The target was DNA gyrase subunit A from Aeromicrobium duanguangcaii.

Target sequence: MRRHREPSHAEMLAQATDRLHIMQALDSALERWPEVSALAWEAESTEEFITQLGELLGIDETQATAVADLQLRRIPREQRAWIRAQVDEIKVELAHLRSTDPT

Starting antibody Fv, with heavy (HC) and light (LC) chains each numbered sequentially: VH: EVQLVESGGGLVKPGGSLRLSCAASGFIYGPRIFSWVRQTPEKRLEWVATIIITENYTYFPDSVQGRFTISRDNAKNSLYLQMNSLRAEDTAVYYCARVSFLGNSPAFTSWGQGTTVTVSS VL: DIVMTQTPLSLSVTPGQPASISCKSSQSLDDSLQGNLLNWYLQKPGQSPQLLIYLASNRFSGVPDRFSGSGSGTDFTLKISRVEAEDVGVYYCLQNDFFPITFGGGTKVEIK

Predicted starting complex, target first:
Amino acid sequence: MRRHREPSHAEMLAQATDRLHIMQALDSALERWPEVSALAWEAESTEEFITQLGELLGIDETQATAVADLQLRRIPREQRAWIRAQVDEIKVELAHLRSTDPT
Amino acid sequence: EVQLVESGGGLVKPGGSLRLSCAASGFIYGPRIFSWVRQTPEKRLEWVATIIITENYTYFPDSVQGRFTISRDNAKNSLYLQMNSLRAEDTAVYYCARVSFLGNSPAFTSWGQGTTVTVSS
Amino acid sequence: DIVMTQTPLSLSVTPGQPASISCKSSQSLDDSLQGNLLNWYLQKPGQSPQLLIYLASNRFSGVPDRFSGSGSGTDFTLKISRVEAEDVGVYYCLQNDFFPITFGGGTKVEIK
Repeated sequence: MRRHREPSHAEMLAQATDRLHIMQALDSALERWPEVSALAWEAESTEEFITQLGELLGIDETQATAVADLQLRRIPREQRAWIRAQVDEIKVELAHLRSTDPT
Repeated sequence: EVQLVESGGGLVKPGGSLRLSCAASGFIYGPRIFSWVRQTPEKRLEWVATIIITENYTYFPDSVQGRFTISRDNAKNSLYLQMNSLRAEDTAVYYCARVSFLGNSPAFTSWGQGTTVTVSS
Repeated sequence: DIVMTQTPLSLSVTPGQPASISCKSSQSLDDSLQGNLLNWYLQKPGQSPQLLIYLASNRFSGVPDRFSGSGSGTDFTLKISRVEAEDVGVYYCLQNDFFPITFGGGTKVEIK
């Protein structure tokens, strides 16, 4: 077993991709918050809510679980802008990593 | 390498105005978020402004809200802090800082050298 | 506003000895999706602040491994396993979970 090390280019690319996968779902949910909120209110369970989120937003279970874990204090305008900015920064990071592929 | 260089500091009387500049270079990919952070004579650090460029969104703490504005010249990669109605408590070293996300954490990953603002009669 | 309380206010350390700095927040900084949104910065004499630690425990690029961060929720610690002359300066914690972003009051580290 190797000790902790700096991530390779491929690992950085995978990590940024995984982060974007989650953060885009949060951004989408915040853009459609009234619909998301209505699903939460009407659902009989958290499991049902997560399933309905997946259908509403076209997202997978991991993404829907992350949306279900979103804190209400992330909904105000400044917080939504911050999450959108984070998504944009990850996209820039991915573009950079793809353009500097060491192969 | 990322470089941030502040300018425009000086001595100004209470009620006066001053415009600080931050020249950014070495950015090819993305900082879309810049902040101004000031350090008081007591060495306290205070956040005073942020701009999210892609959203054209600016925000400020209550202590400077309505008196300070922040803007960017995209062509020059320059950030500006316009400070109006200055008070003695605005006396500080003003730093321009790049905000980057490290994993999911925002952090001030690059700082300029600072420019000194003194508000005094 | 989230109050960040650092202790001690100053610390005088014999070279080669460990140092420990506490930072306490008035509310939990634990975010289930993003982790503990706490940074540590060092301002060396005559310099601007520089990032040391993000997400409470991750070293920023180029930071020596003698620096370590730990803690969660409201209680955070920065440790320097073996203080060197270049480590003198003022250490600040920062929370970026709640707006407005707030800093601790600072801890001055000196060599005795």

All structures and binding changes described here were computed, not measured.

The first candidate combined HC Arg32Lys and HC Pro106Ile. The arginine had grazed target Asp88 and Val92, and the proline had rested on Trp82 (residues without a chain label are the target's). Predicted affinity declined. The lysine held no steady contact, while the isoleucine still met Trp82, so the contacts did not clearly explain the loss.

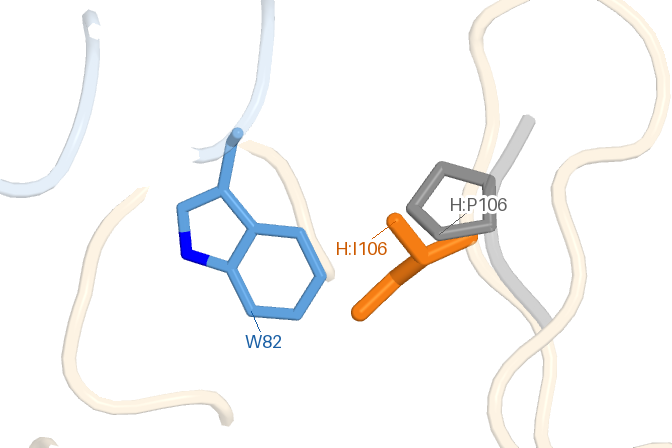
HC Pro106Ile beside target Trp82, with the old side chain in gray, the new one in orange and the target in blue. Throughout, dashed lines are the polar contacts of just the one model drawn; the text goes by what most predictions agree on, which may be fewer bonds.

HC Ile33Val and LC Asp31Tyr altered an isoleucine lying against Trp82 and Ala85 and an aspartate salt-bridged to Arg74. Modelled binding trailed that of the incumbent, still the starting design. No reliable pose emerged, but a smaller nonpolar side chain and a missing negative charge were both plausible causes.

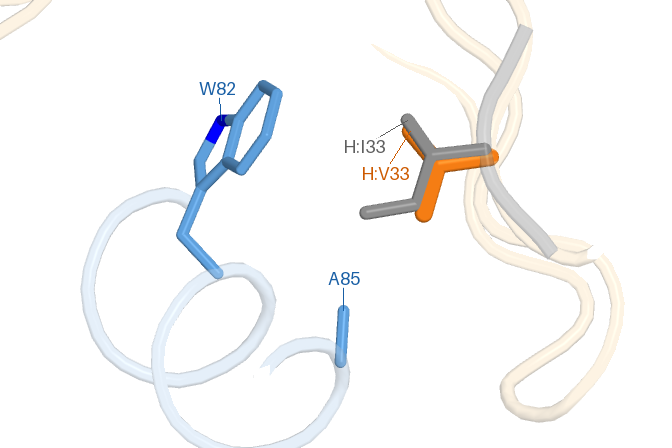
HC Ile33Val with target Trp82 and Ala85.

HC Tyr29Phe was paired with LC Asp97Arg. The tyrosine had touched Val92 and His96, and the aspartate had formed salt bridges and backbone hydrogen bonds with Arg73 and Arg74. Compared with the incumbent, this binder lost predicted affinity. The phenylalanine retained only His96. The new arginine kept a backbone bond to Arg73 but brought a like charge close to it, probably causing repulsion.

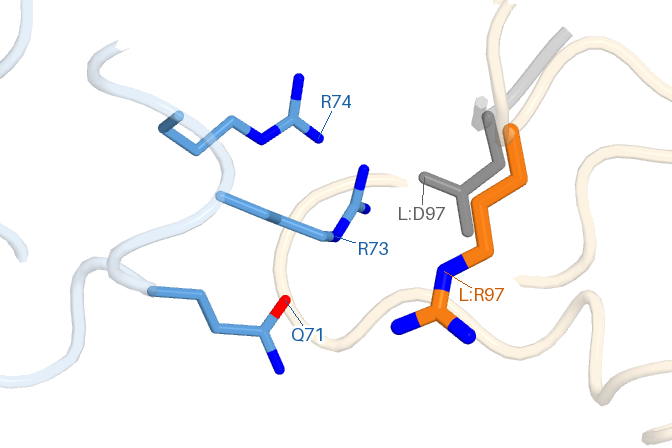
LC Asp97Arg with target Gln71, Arg73 and Arg74.

HC Ile33Val, at the contact with Trp82 and Ala85, was next joined by HC Phe101Ile, which replaced a ring lying against Trp82, Gln86 and Glu89. The model indicated impaired binding. HC Ile101 kept the ring's partners, but HC Val33 lost Ala85 and HC Ile52 lost Trp82, suggesting looser packing along this helix.

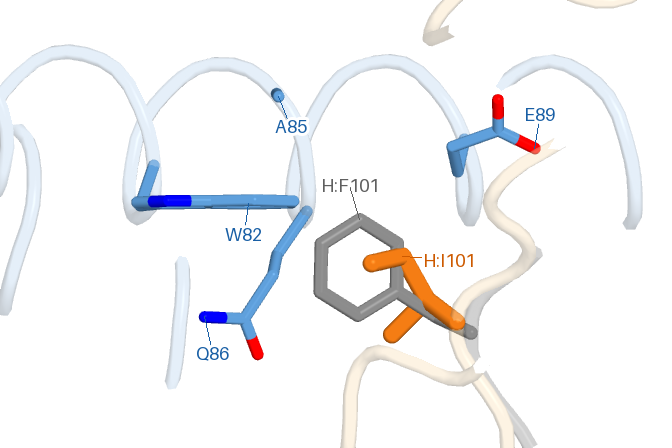
HC Phe101Ile with target Trp82, Ala85, Gln86 and Glu89.

HC Gly30Ser and LC Asp97Ser changed a glycine at the fringe of Glu89 and Val92 and the aspartate paired with Arg73 and Arg74. The interface was predicted to bind about as before, and neither swap was kept. HC Ser30 had no stable partner. LC Ser97 hydrogen-bonded to Arg73, which also gained a salt bridge from LC Asp31, perhaps offsetting the lost charge.

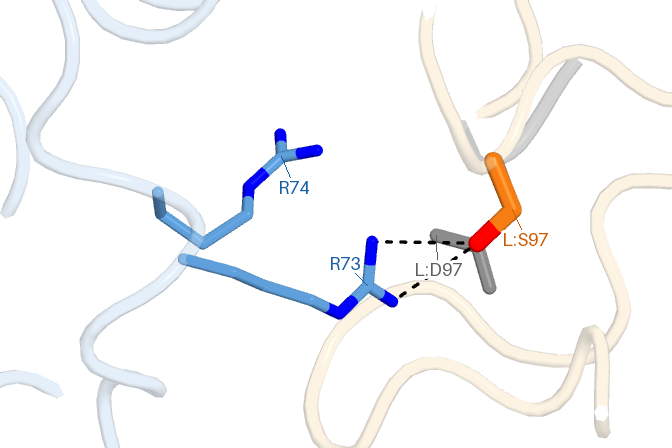
LC Asp97Ser with target Arg73 and Arg74.

HC Arg32Glu and LC Phe99Leu replaced the arginine near Asp88 and Val92 and a ring contacting Glu78, Gln79 and Trp82. Per the model, the pair probably impaired recognition. The glutamate found no lasting contact, and the leucine no longer reached Gln79. Reduced packing or an added acid near Asp88 could have been responsible.

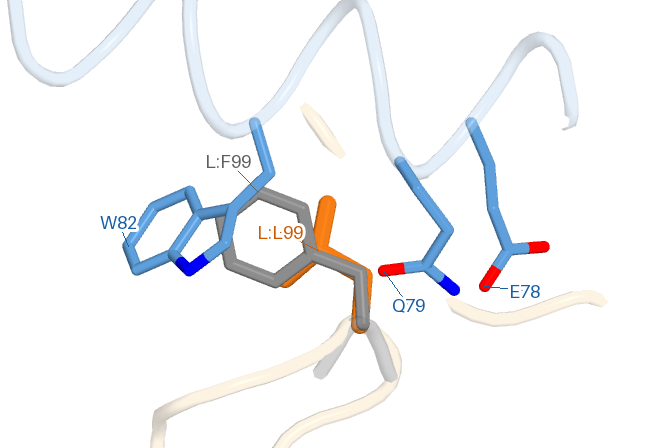
LC Phe99Leu with target Glu78, Gln79 and Trp82, the old binder superimposed on the new pose.

HC Thr54Lys accompanied HC Phe101Ile. The threonine had only brushed Asp88, whereas the phenylalanine had covered Trp82, Gln86 and Glu89. Computed affinity fell sharply. The complex could not be modelled with confidence, leaving the cause unresolved, although both candidates carrying HC Ile101 had now fared poorly.

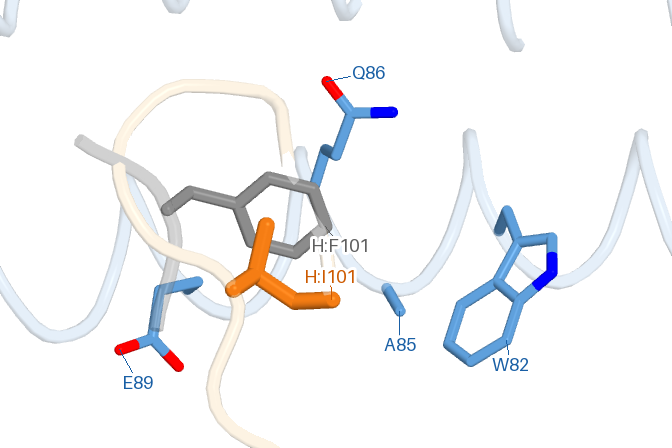
HC Phe101Ile near target Trp82, Ala85, Gln86 and Glu89.

HC Tyr29Asn removed the ring facing Val92 and His96, while HC Phe101Tyr added a hydroxyl to the ring beside Trp82, Gln86 and Glu89. Predicted binding fell far behind that of the incumbent. Again there was no dependable pose; greater polarity may have been costly at either packing site.

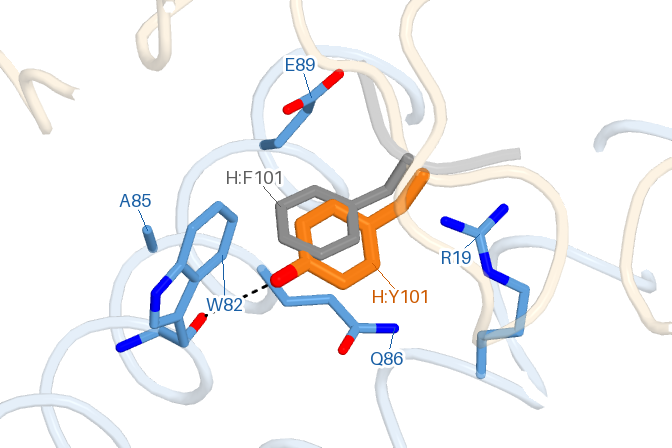
HC Phe101Tyr with target Arg19, Trp82, Ala85, Gln86 and Glu89.

HC Ile28Pro was tested with LC Gln34Phe. The isoleucine had lacked a steady contact, and the glutamine had only skimmed Arg74 and Gln86. This binder showed a gain in predicted affinity and became the incumbent. The proline lightly touched His96, while the phenylalanine settled against Met23, Leu26, Arg74 and Ile83. Salt bridges also appeared from HC Glu55 to Arg84 and from LC Asp31 to Arg73. Covering a largely hydrophobic patch with an aromatic ring was a likely benefit, though the swaps were not tested separately.

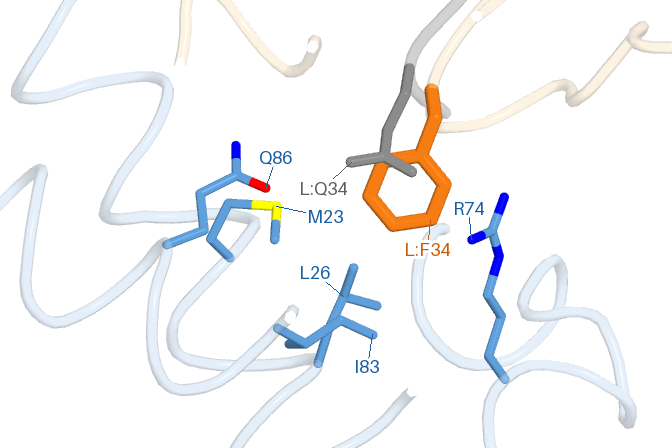
LC Gln34Phe with target Met23, Leu26, Arg74, Ile83 and Gln86.

HC Tyr29Ile and HC Phe101Asn replaced the ring on Val92 and His96 and the ring on Trp82, Ala85, Gln86 and Glu89. The model returned severely impaired binding. The isoleucine made no persistent contact. The asparagine kept Gln86 and Glu89, with a backbone hydrogen bond to the latter, but lost Trp82 and Ala85. Polar contact apparently could not make up for the missing aromatic packing.

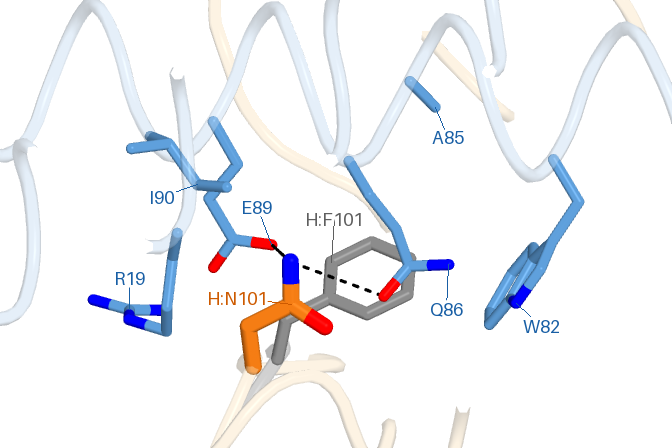
HC Phe101Asn with target residues including Trp82, Ala85, Gln86 and Glu89.

HC Glu55Leu came with HC Leu102Ser. The glutamate had bridged to Arg84 but sat close to the like-charged Asp88, and HC Leu102 had no regular partner. The modelled interface bound better, and both swaps were carried forward. HC Leu55 lay against Ala81 and Arg84, HC Ser102 remained unengaged, and nearby HC Asn104 gained a hydrogen bond to Arg19. Nonpolar packing and relief of repulsion may have outweighed the lost salt bridge, although the serine could also have helped through its loop.

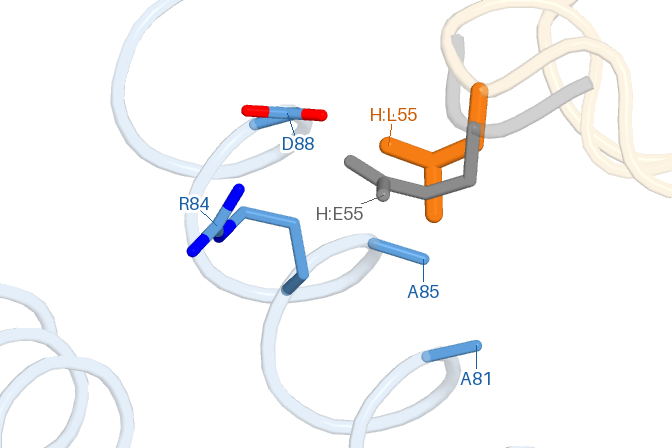
HC Glu55Leu with target Ala81, Arg84, Ala85 and Asp88.

HC Leu55Glu and LC Phe34Gln restored two starting residues, removing the leucine on Ala81 and Arg84 and the ring on Met23, Leu26, Arg74 and Ile83. According to the model, this probably weakened recognition greatly. The glutamate regained both its salt bridge and its proximity to Asp88, while the glutamine made only glancing contacts. This implied that at least one of the two hydrophobic residues mattered considerably, without showing which.

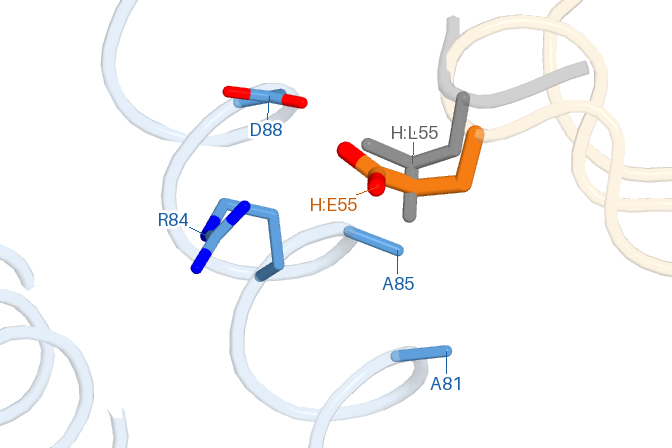
HC Leu55Glu with target Ala81, Arg84, Ala85 and Asp88.

HC Tyr29Ser and HC Thr50His changed the tyrosine on Val92 and His96 and a threonine that scarcely reached Trp82. Predicted affinity declined. The histidine packed against Trp82, but the serine only grazed Val92, and LC hydrogen bonds to Asp69, Arg73 and Gln79 disappeared. Loss of the tyrosine was a plausible cause, consistent with its earlier replacements.

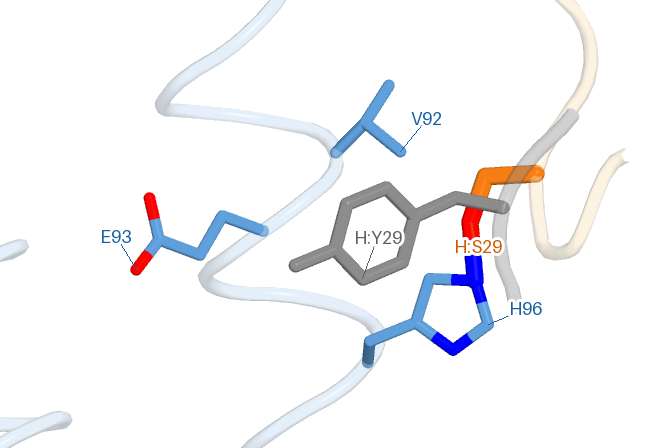
HC Tyr29Ser with target Val92, Glu93 and His96.

LC Leu33Phe was combined with LC Phe98Gly. The leucine had contacted Leu26, Ala66, Asp69 and Leu70, and the phenylalanine Arg73 and Gln79. Computed binding trailed that of the incumbent. LC Phe33 reached Ile22 and Met23 but left Leu70, neighbouring LC Phe34 lost Leu26, and the glycine kept only a faint contact with Gln79. Either crowding between adjacent rings or the missing side chain at LC position 98 might explain the result.

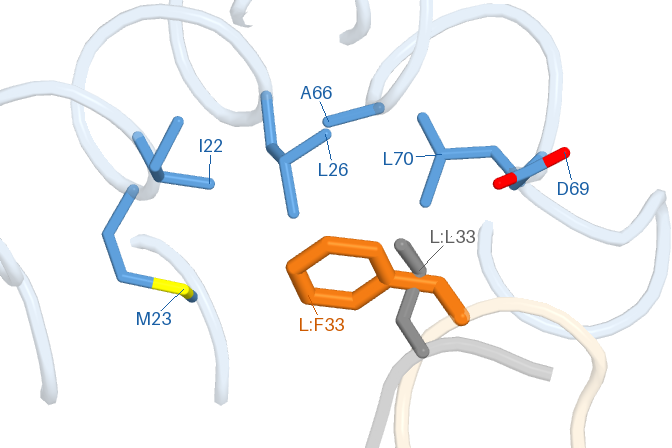
LC Leu33Phe with target Ile22, Met23, Leu26, Ala66, Asp69 and Leu70.

HC Arg32Ser and HC Tyr57Val shortened residues that in the incumbent rested on Val92 and Ala81, respectively. The binder showed essentially no change in predicted affinity and was not adopted. Neither new residue engaged the target steadily. The old contacts may have been dispensable, or offset as HC Ile33 gained Ala85 and HC Phe101 formed a backbone hydrogen bond to Glu89.

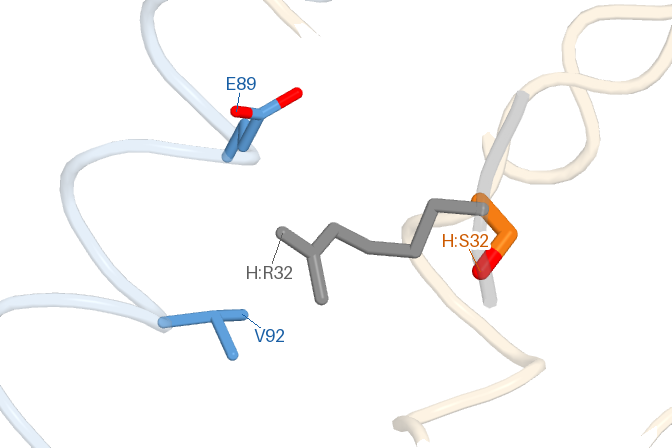
HC Arg32Ser with target Glu89 and Val92.

HC Arg32Leu and LC Asp30Leu replaced the arginine on Val92 and an aspartate with a backbone hydrogen bond to Arg73. The model indicated improved binding, and both swaps were kept. HC Leu32 packed along Asp88 and Glu89, while LC Leu30 just reached Gln71. Backbone hydrogen bonds formed from HC Phe101 to Glu89, in place of their packing contact, and from LC Ser32 to Gln71. A closer local fit may have helped, but neither leucine could be credited alone.

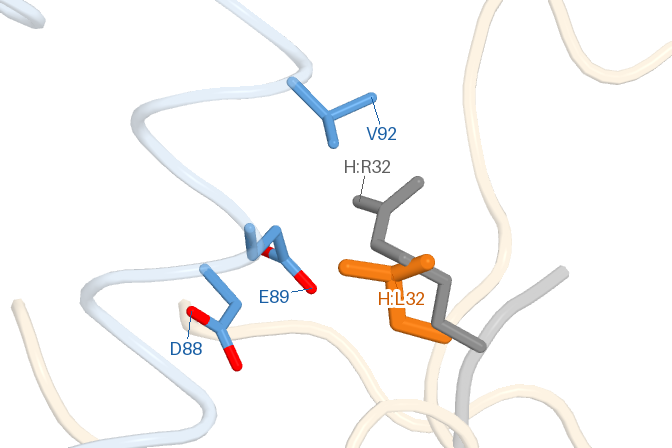
HC Arg32Leu with target Asp88, Glu89 and Val92.

That candidate was the best overall, with a confidently modelled interface and far better predicted binding than the start. It carried HC Ile28Pro, Arg32Leu, Glu55Leu and Leu102Ser, together with LC Asp30Leu and Gln34Phe.

Final sequence: VH: EVQLVESGGGLVKPGGSLRLSCAASGFPYGPLIFSWVRQTPEKRLEWVATIIITLNYTYFPDSVQGRFTISRDNAKNSLYLQMNSLRAEDTAVYYCARVSFSGNSPAFTSWGQGTTVTVSS VL: DIVMTQTPLSLSVTPGQPASISCKSSQSLLDSLFGNLLNWYLQKPGQSPQLLIYLASNRFSGVPDRFSGSGSGTDFTLKISRVEAEDVGVYYCLQNDFFPITFGGGTKVEIK

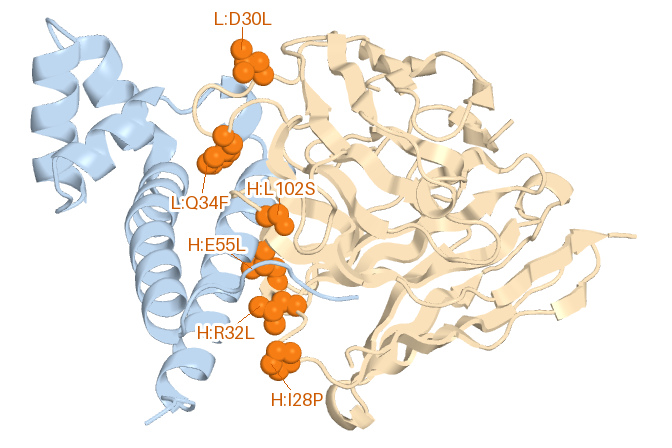
The whole final complex, with the target in pale blue, the binder in pale orange and side chains that differ from the start as orange spheres.

Overall, the predictions favored nonpolar coverage of the target helix running from Glu78 to His96, though paired swaps left each individual preference an inference. Trp82 was central, surrounded by HC Ile33, Ile52, Val99, Phe101 and Pro106 and by LC Phe99. The favored side chains were phenylalanine at HC 101, tyrosine at HC 29 against Val92 and His96, and leucine in place of charged residues at HC 32 and 55, near Asp88. A second patch, around Met23, Leu26, Leu70 and Ile83, suited leucine at LC 33 and phenylalanine at LC 34. Beside it, Arg73 and Arg74 suited acidic or hydrogen-bonding partners, supplied by LC Asp31 and Asp97, with serine apparently tolerated at the latter. The predictions argued against placing a positive charge beside those arginines or an acid near Asp88, against shrinking HC Ile33, LC Phe98 or LC Phe99, and against replacing HC Tyr29 or HC Phe101, even with a similar ring.